Q: A tyrosine on one helix of the target, a BolA family transcriptional regulator from Alphaproteobacteria, lies amid the side chains of a 76-residue minibinder.

Target: MNRDSRKERIEKTLQSFFSPKLLIVRDDSKKHEGHNQIGEHEKETHFYIQMRLNDHKTTNKVNLHRKVYSLLNSEFSSGLHALELDIKSI

Starting binder: QDFEIVEIDPSDDGYTRIILPNPIGTEPYVAFYIVVKNGEVVASFLEIIPNPTEEEIEERKEKLKERILERIKEDQ

Predicted starting complex, target first:
């Protein structure tokens, strides 16, 4: 049985790819109760992610955001409805 | 790059919203926004909207504006 929550899967994916200095993955689904017309049994549908990276000065910041969404494509296919990203370099 | 600039409105505290091509590739409709202030990306938002009506699209855009304004207040 795969018992990892979506939160845990997101954490593992981003930790593995970016090795960030700070990673906060927050399930915001409760703040959005009632957004889904059908989602009273859906869980872990809305996330906020804060990530702080070592300086990646050659990477376009937009592409960094797009990379995160691409890495989480399987989650969007399996019930992730919305994601807010806050990514900065330190 | 395949993006469309959604209206820049200085009355929104100088933030620019940019609608970009769907980065996840498989869903019928995705609202994807990048928020820029002073040349810096400060946030991005993505929401999947299955089979949206035009009314639902506009409603989600308005809700997103509200979330962006909340984020701007937190940065102040």
């Amino acid at each position: 049985m795969n018992r990892d929550s979506r939160k845990e899967r997101i954490e593992k994916t981003l930790q593995s790819f970016f090795s960030p200095k700070l990673l906060i993955v927050r399930d915001d689904s409760k703040k959005h109760e009632g957004h889904n017309q059908i989602g009273e049994h859906e869980k872990e549908t809305h996330f906020y992610i804060q990530m702080r990276l070592n300086d990646h000065k050659t990477t376009n910041k937009v592409n960094l955001h797009r990379k995160v969404y691409s890495l989480l494509n399987s989650e969007f296919s399996s019930g992730l409805h919305a994601l807010e990203l806050d990514i900065k370099s330190i | 790059q395949d993006f469309e600039i959604v209206e820049i409105d200085p009355s929104d505290d100088g933030y620019t919203r940019i609608i970009l091509p769907n980065p996840i590739g498989t869903e019928p409709y995705v609202a994807f926004y990048i928020v820029v202030k002073n040349g810096e990306v400060v946030a991005s938002f993505l929401e999947i909207i299955p089979n949206p009506t035009e009314e639902e699209i506009e409603e989600r855009k308005e809700k997103l504006k509200e979330r962006i304004l909340e984020r701007i207040k937190e940065d102040q």

How do they meet?

A: That tyrosine is target Y69. The binder's third strand runs beside it, pairing backbones with target H81, L83 and L85. All structures and binding effects here are computed predictions, not laboratory measurements.

Q: The first candidate changes the binder's I to E at position 18, a loop site without steady target contact. What happens?

A: It outperforms the start in silico and becomes the best design so far. E18 only grazes target N73, but the pose shifts: binder P23 and I24 leave Y69, while binder Y15 and R67 reach target R66 and H32. The gain may come from this repositioning.

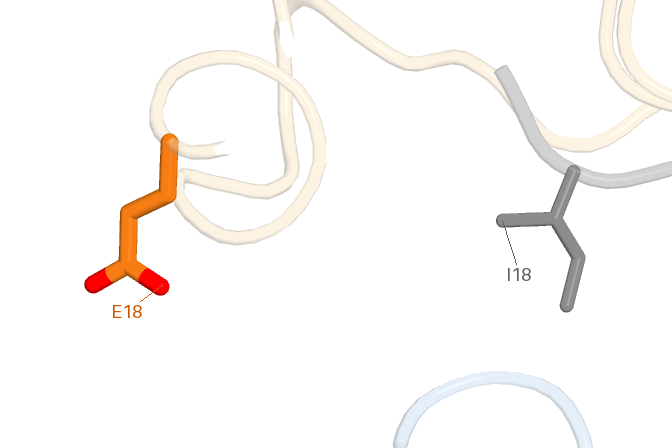
I to E at position 18, with the old binder overlaid on the new pose, old side chain gray, new orange, and no target residue (blue in close-ups) near enough to draw. In every panel, a dashed line is a polar contact in that particular model; the text follows the consensus of the predictions, so the two can differ.

Q: What about F to M at position 32, A to G at 43 and R to Q at 71? F32 lies against target Y69, A43 brushes H65 and L85, and helical R71 forms salt bridges with D28 and E84.

A: The predicted effect is negative. M32 and G43 keep similar contacts, but neutral Q71 loses both bridges, a plausible cause.

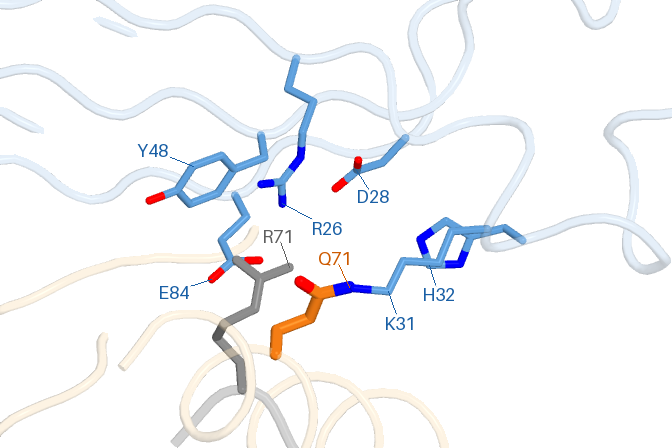
R to Q at position 71, with target R26, D28, E84 and neighbors.

Q: Suppose F to M at position 32 comes with S to T at 44? Both strand residues touch target Y69, and S44 hydrogen-bonds to it and H65.

A: The pair underperforms in silico. Both still reach Y69, but T44 lacks the H65 hydrogen bond, which may matter.

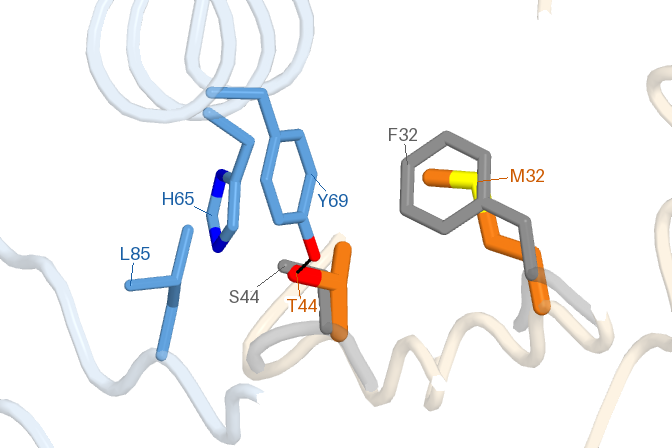
S to T at position 44 and F to M at 32, with target H65, Y69 and L85.

Q: Next come Y to V at position 15, I to N at 19 and E to D at 47. Loop residues Y15 and I19 cover target Y69, Y15 also meets R66, and E47 rests on A82.

A: Their predicted effect is negative. V15 retains only R66, N19 grazes N73, and shorter D47 scarcely reaches A82. Uncovering Y69 may be the cost.

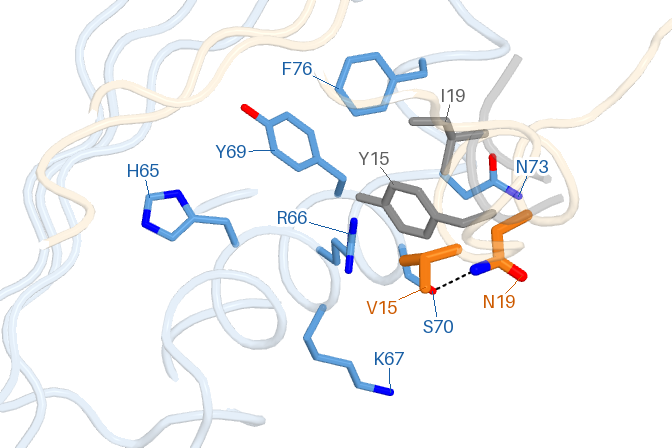
Y to V at position 15 and I to N at 19, with target R66, Y69, N73 and neighbors.

Q: And Y to V at position 15, V to Y at 41, S to T at 44 and R to Q at 71? The originals contact target R66 and Y69, V62 and H65, H65 and Y69, and D28 and E84, respectively.

A: This underperforms badly in silico, with no reliable pose. Bulky tyrosine might crowd the target helix, but no single substitution can be blamed.

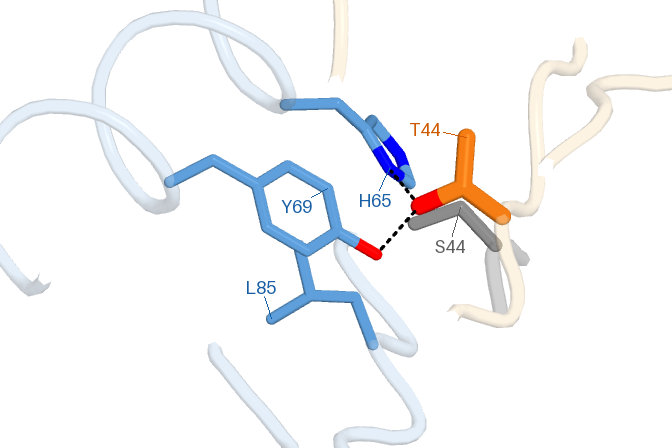
S to T at position 44, with target H65, Y69 and L85.

Q: What of K to E at position 63, a helix site with no lasting target contact?

A: The prediction is essentially unchanged, so it is not kept. E63 finds no partner either.

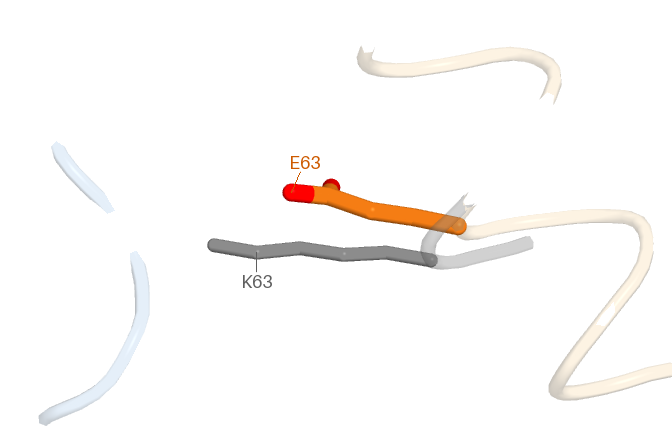
K to E at position 63, with no target residue close enough to draw.

Q: And R to D at position 71 alone, where arginine bridges target D28 and E84?

A: It underperforms in silico. Both bridges vanish and D71 puts negative charge beside E84, suggesting that this acidic patch prefers a positive partner.

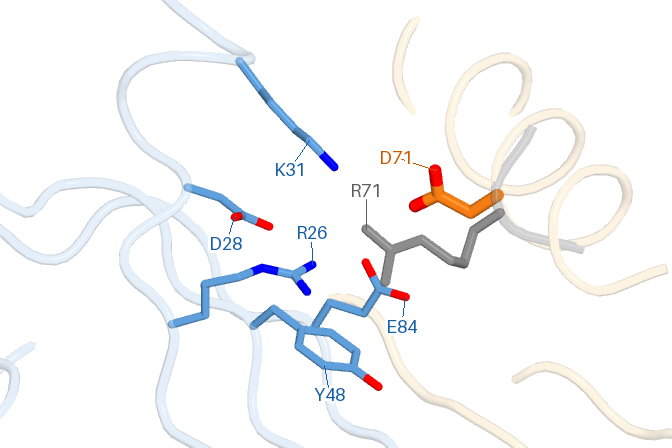
R to D at position 71, with target D28, E84 and neighbors.

Q: How about E to Q at position 40 and S to N at 44? E40 forms a salt bridge with target K61, and S44 hydrogen-bonds to H65 and Y69.

A: The predicted effect is strongly negative, and the binder has no dependable placement. Lost charge or a poorly fitting amide could be responsible.

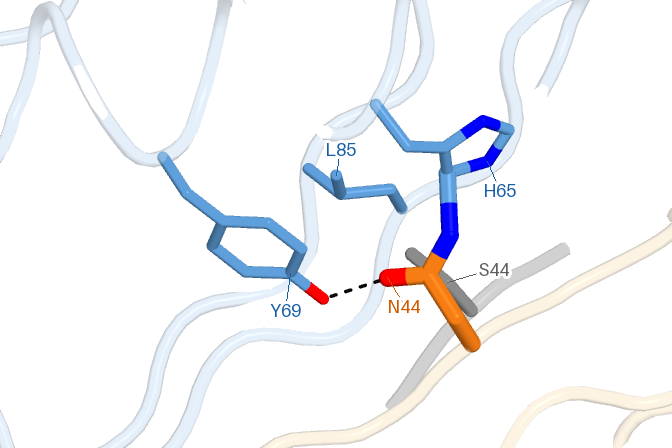
S to N at position 44, with target H65, Y69 and L85.

Q: Consider A to M at position 43, S to T at 44 and P to E at 50. A43 skims target H65 and L85, S44 bonds to H65 and Y69, and loop residue P50 has no steady partner.

A: The trio outperforms in silico and is carried forward. M43 reaches target D86, T44 keeps both hydrogen bonds here while nestling against Y69, and E50 stays free. Binder D75 also bridges to target K88. Fuller packing along the strand may help.

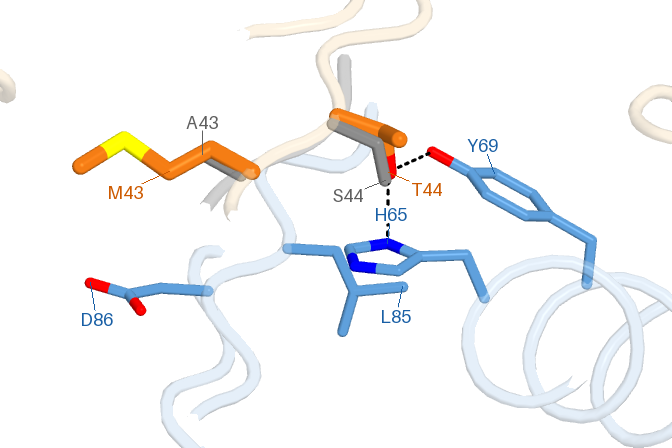
S to T at position 44 and A to M at 43, with target H65, Y69, L85 and D86.

Q: What about I to V at position 19, E to A at 40 and E to S at 47? I19 now just brushes target R66 and Y69, E40 brushes K61, and E47 rests on A82.

A: The predicted effect is negative. V19 only grazes R66, A40 loses K61, and S47 hardly meets A82. Shorter side chains probably thin the interface.

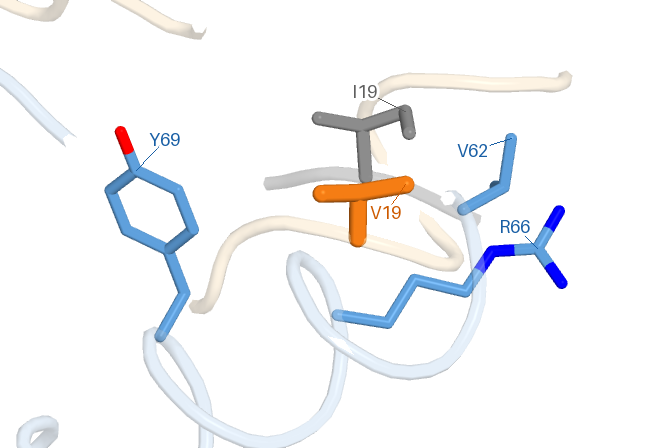
I to V at position 19, with target V62, R66 and Y69.

Q: Then V to E at position 41, T to Y at 44, F to H at 45 and R to V at 71? V41 touches target V62 and H65, T44 bonds to H65 and Y69, F45 lies on E84, and R71 bridges D28 and E84.

A: This underperforms severely in silico, leaving no trustworthy pose. Charge against V62, crowding at 44 and lost bridges are all possible causes.

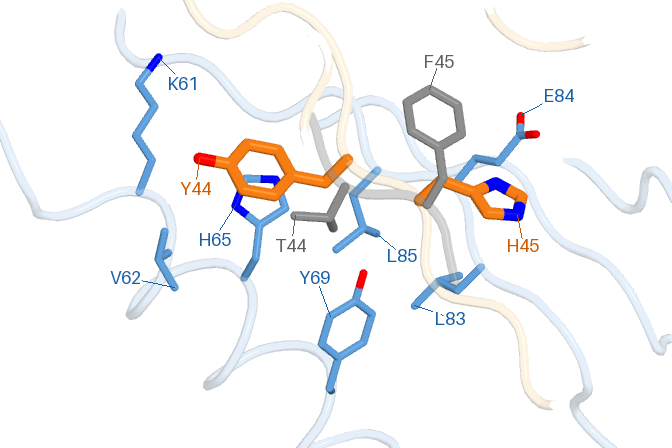
T to Y at position 44 and F to H at 45, with target H65, Y69, E84 and neighbors.

Q: Take E to Q at position 18, V to T at 41, L to F at 46 and E to V at 47. E18 is free, V41 meets target V62 and H65, L46 meets Y69 and F76, and E47 meets A82.

A: The predicted effect is strongly negative, and the pose moves. Q18 gains a backbone hydrogen bond to target N73 and F46 keeps leucine's partners, but T41 and V47 make only glancing contact. Looser strand packing may explain it.

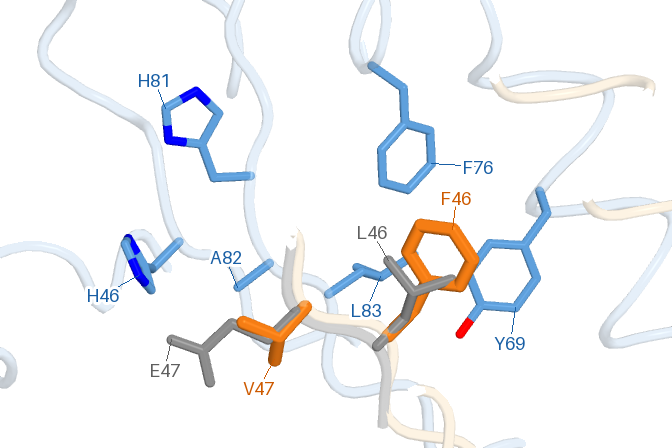
L to F at position 46 and E to V at 47, with target Y69, F76, A82 and neighbors.

Q: What of D to E at position 12 and D to L at 13, loop residues without steady partners?

A: They outperform in silico and join the best design so far. E12 forms a backbone hydrogen bond with target R66, L13 brushes V62 and R66, and binder Y15 reaches target F76. The loop seems to fit the helix better.

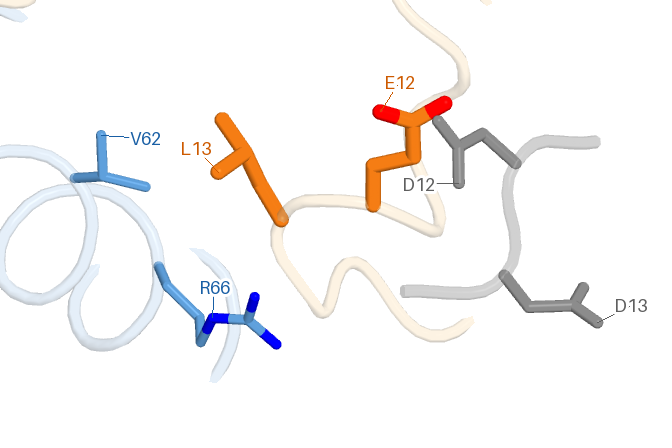
D to L at position 13 and D to E at 12, with the old binder overlaid on the new pose, beside target V62 and R66.

Q: And V to I at position 6, Y to V at 15, F to M at 32 and K to E at 63? V6 and K63 are free, Y15 touches target F76, and F32 touches Y69.

A: The predicted effect is positive, and all four are kept. V15 and M32 lie against Y69, I6 stays free, and E63 grazes target H35. Binder I19 and V42 gain backbone hydrogen bonds to target S77 and I87. V15 and M32 also appear in losing candidates, so context probably matters.

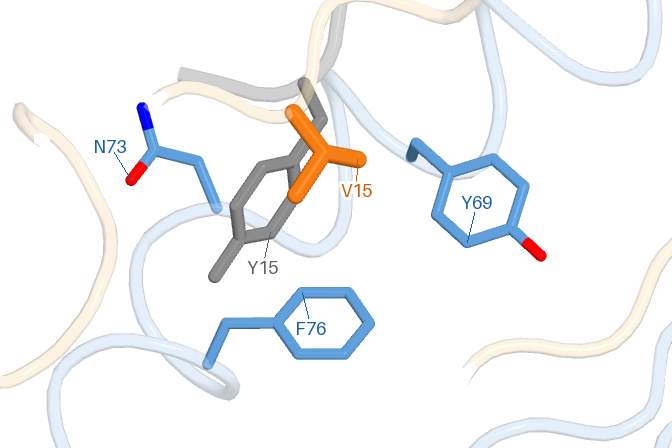
Y to V at position 15, with target Y69, N73 and F76.

Q: How do M to F at position 43 and R to I at 67 fare? M43 rests on target D86, while R67 touches H32 and bridges E84.

A: They tie in silico and are not adopted. F43 keeps D86 and I67 loses both partners. New packing elsewhere, including binder L46 on target F76, may compensate.

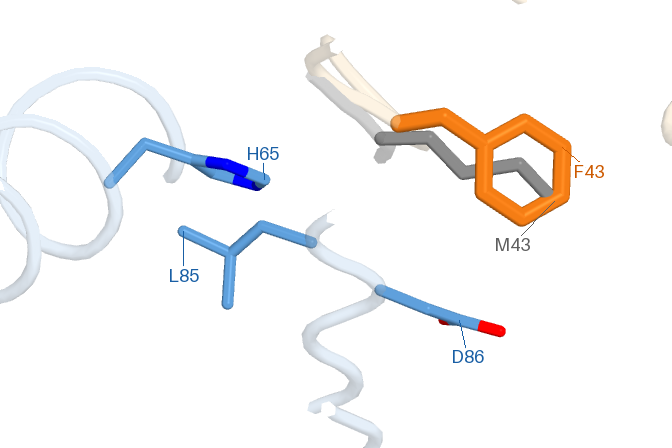
M to F at position 43, with target H65, L85 and D86.

Q: What about D to N at position 2, D to E at 9 and L to M at 13? Only L13 touches the target, now at Y69.

A: The predicted effect is neutral, so they are dropped. M13 trades Y69 for V62 and R66, apparently an even exchange, and the others remain free.

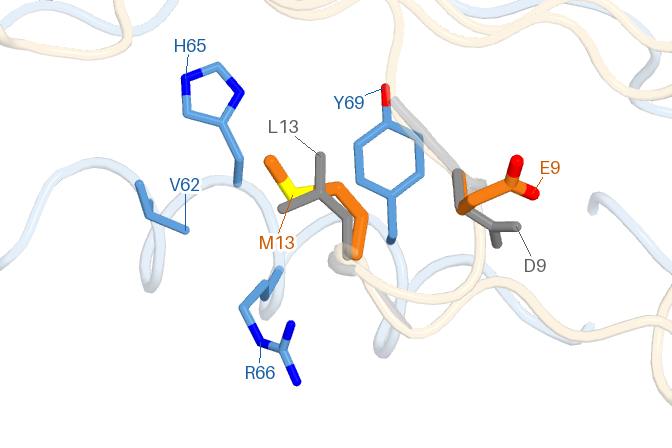
L to M at position 13 and D to E at 9, with target V62, H65, R66 and Y69.

Q: And P to I at position 23, in a loop now clear of the target?

A: It performs comparably in silico and is left out. I23 makes no steady contact either.

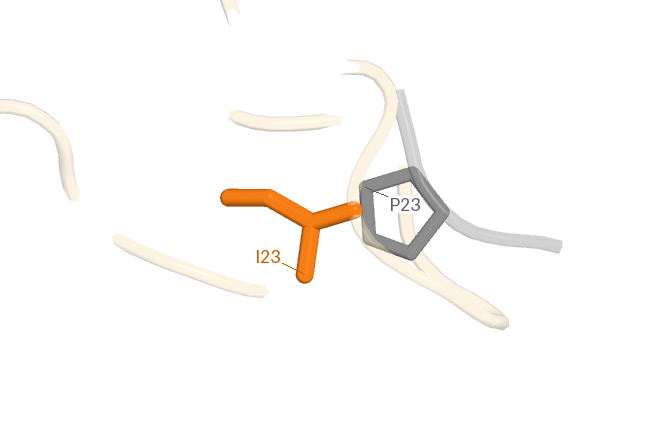
P to I at position 23, with no target residue close enough to draw.

Q: What about E to K at positions 50 and 56? E50 skims target H81, and E56 hydrogen-bonds to N36.

A: The prediction holds level, so neither is retained. K50 bridges target E42 and leans on H81, while K56 loses the N36 bond, perhaps cancelling the gain.

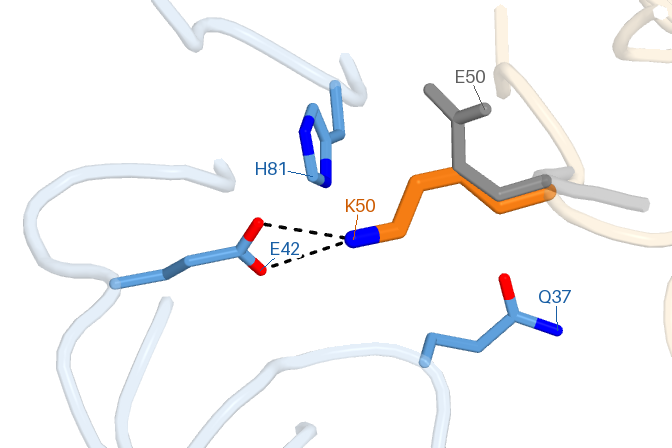
E to K at position 50, with target Q37, E42 and H81.

Q: Which design leads overall, and what does this target want?

A: The candidate that adds I6, V15, M32 and E63 leads, far outperforming the start in silico with a confidently predicted interface.

Final binder: QDFEIIEIDPSELGVTREILPNPIGTEPYVAMYIVVKNGEVVMTFLEIIENPTEEEIEERKEELKERILERIKEDQ

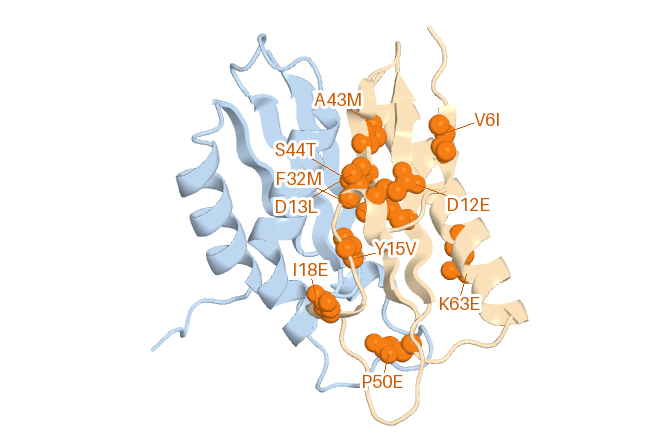
The final complex, target pale blue and binder pale orange, with side chains that differ from the start as orange spheres.

A: The predictions favor a binder strand paired along target H81 to I87, with nonpolar side chains at binder positions 13, 15, 32 and 46 around target Y69. They favor valine at 41 against V62 and H65, a small hydroxyl residue at 44 bonding to H65 and Y69, and arginine at 71 facing D28 and E84. Glutamate at 18 is preferred to isoleucine, apparently through the pose.

Acid at 71 is the clearest thing to avoid. Bulky or polar replacements at 41, larger residues than threonine at 44, and replacing the glutamates at 40 and 47 also look unfavorable, though these appear only in combinations.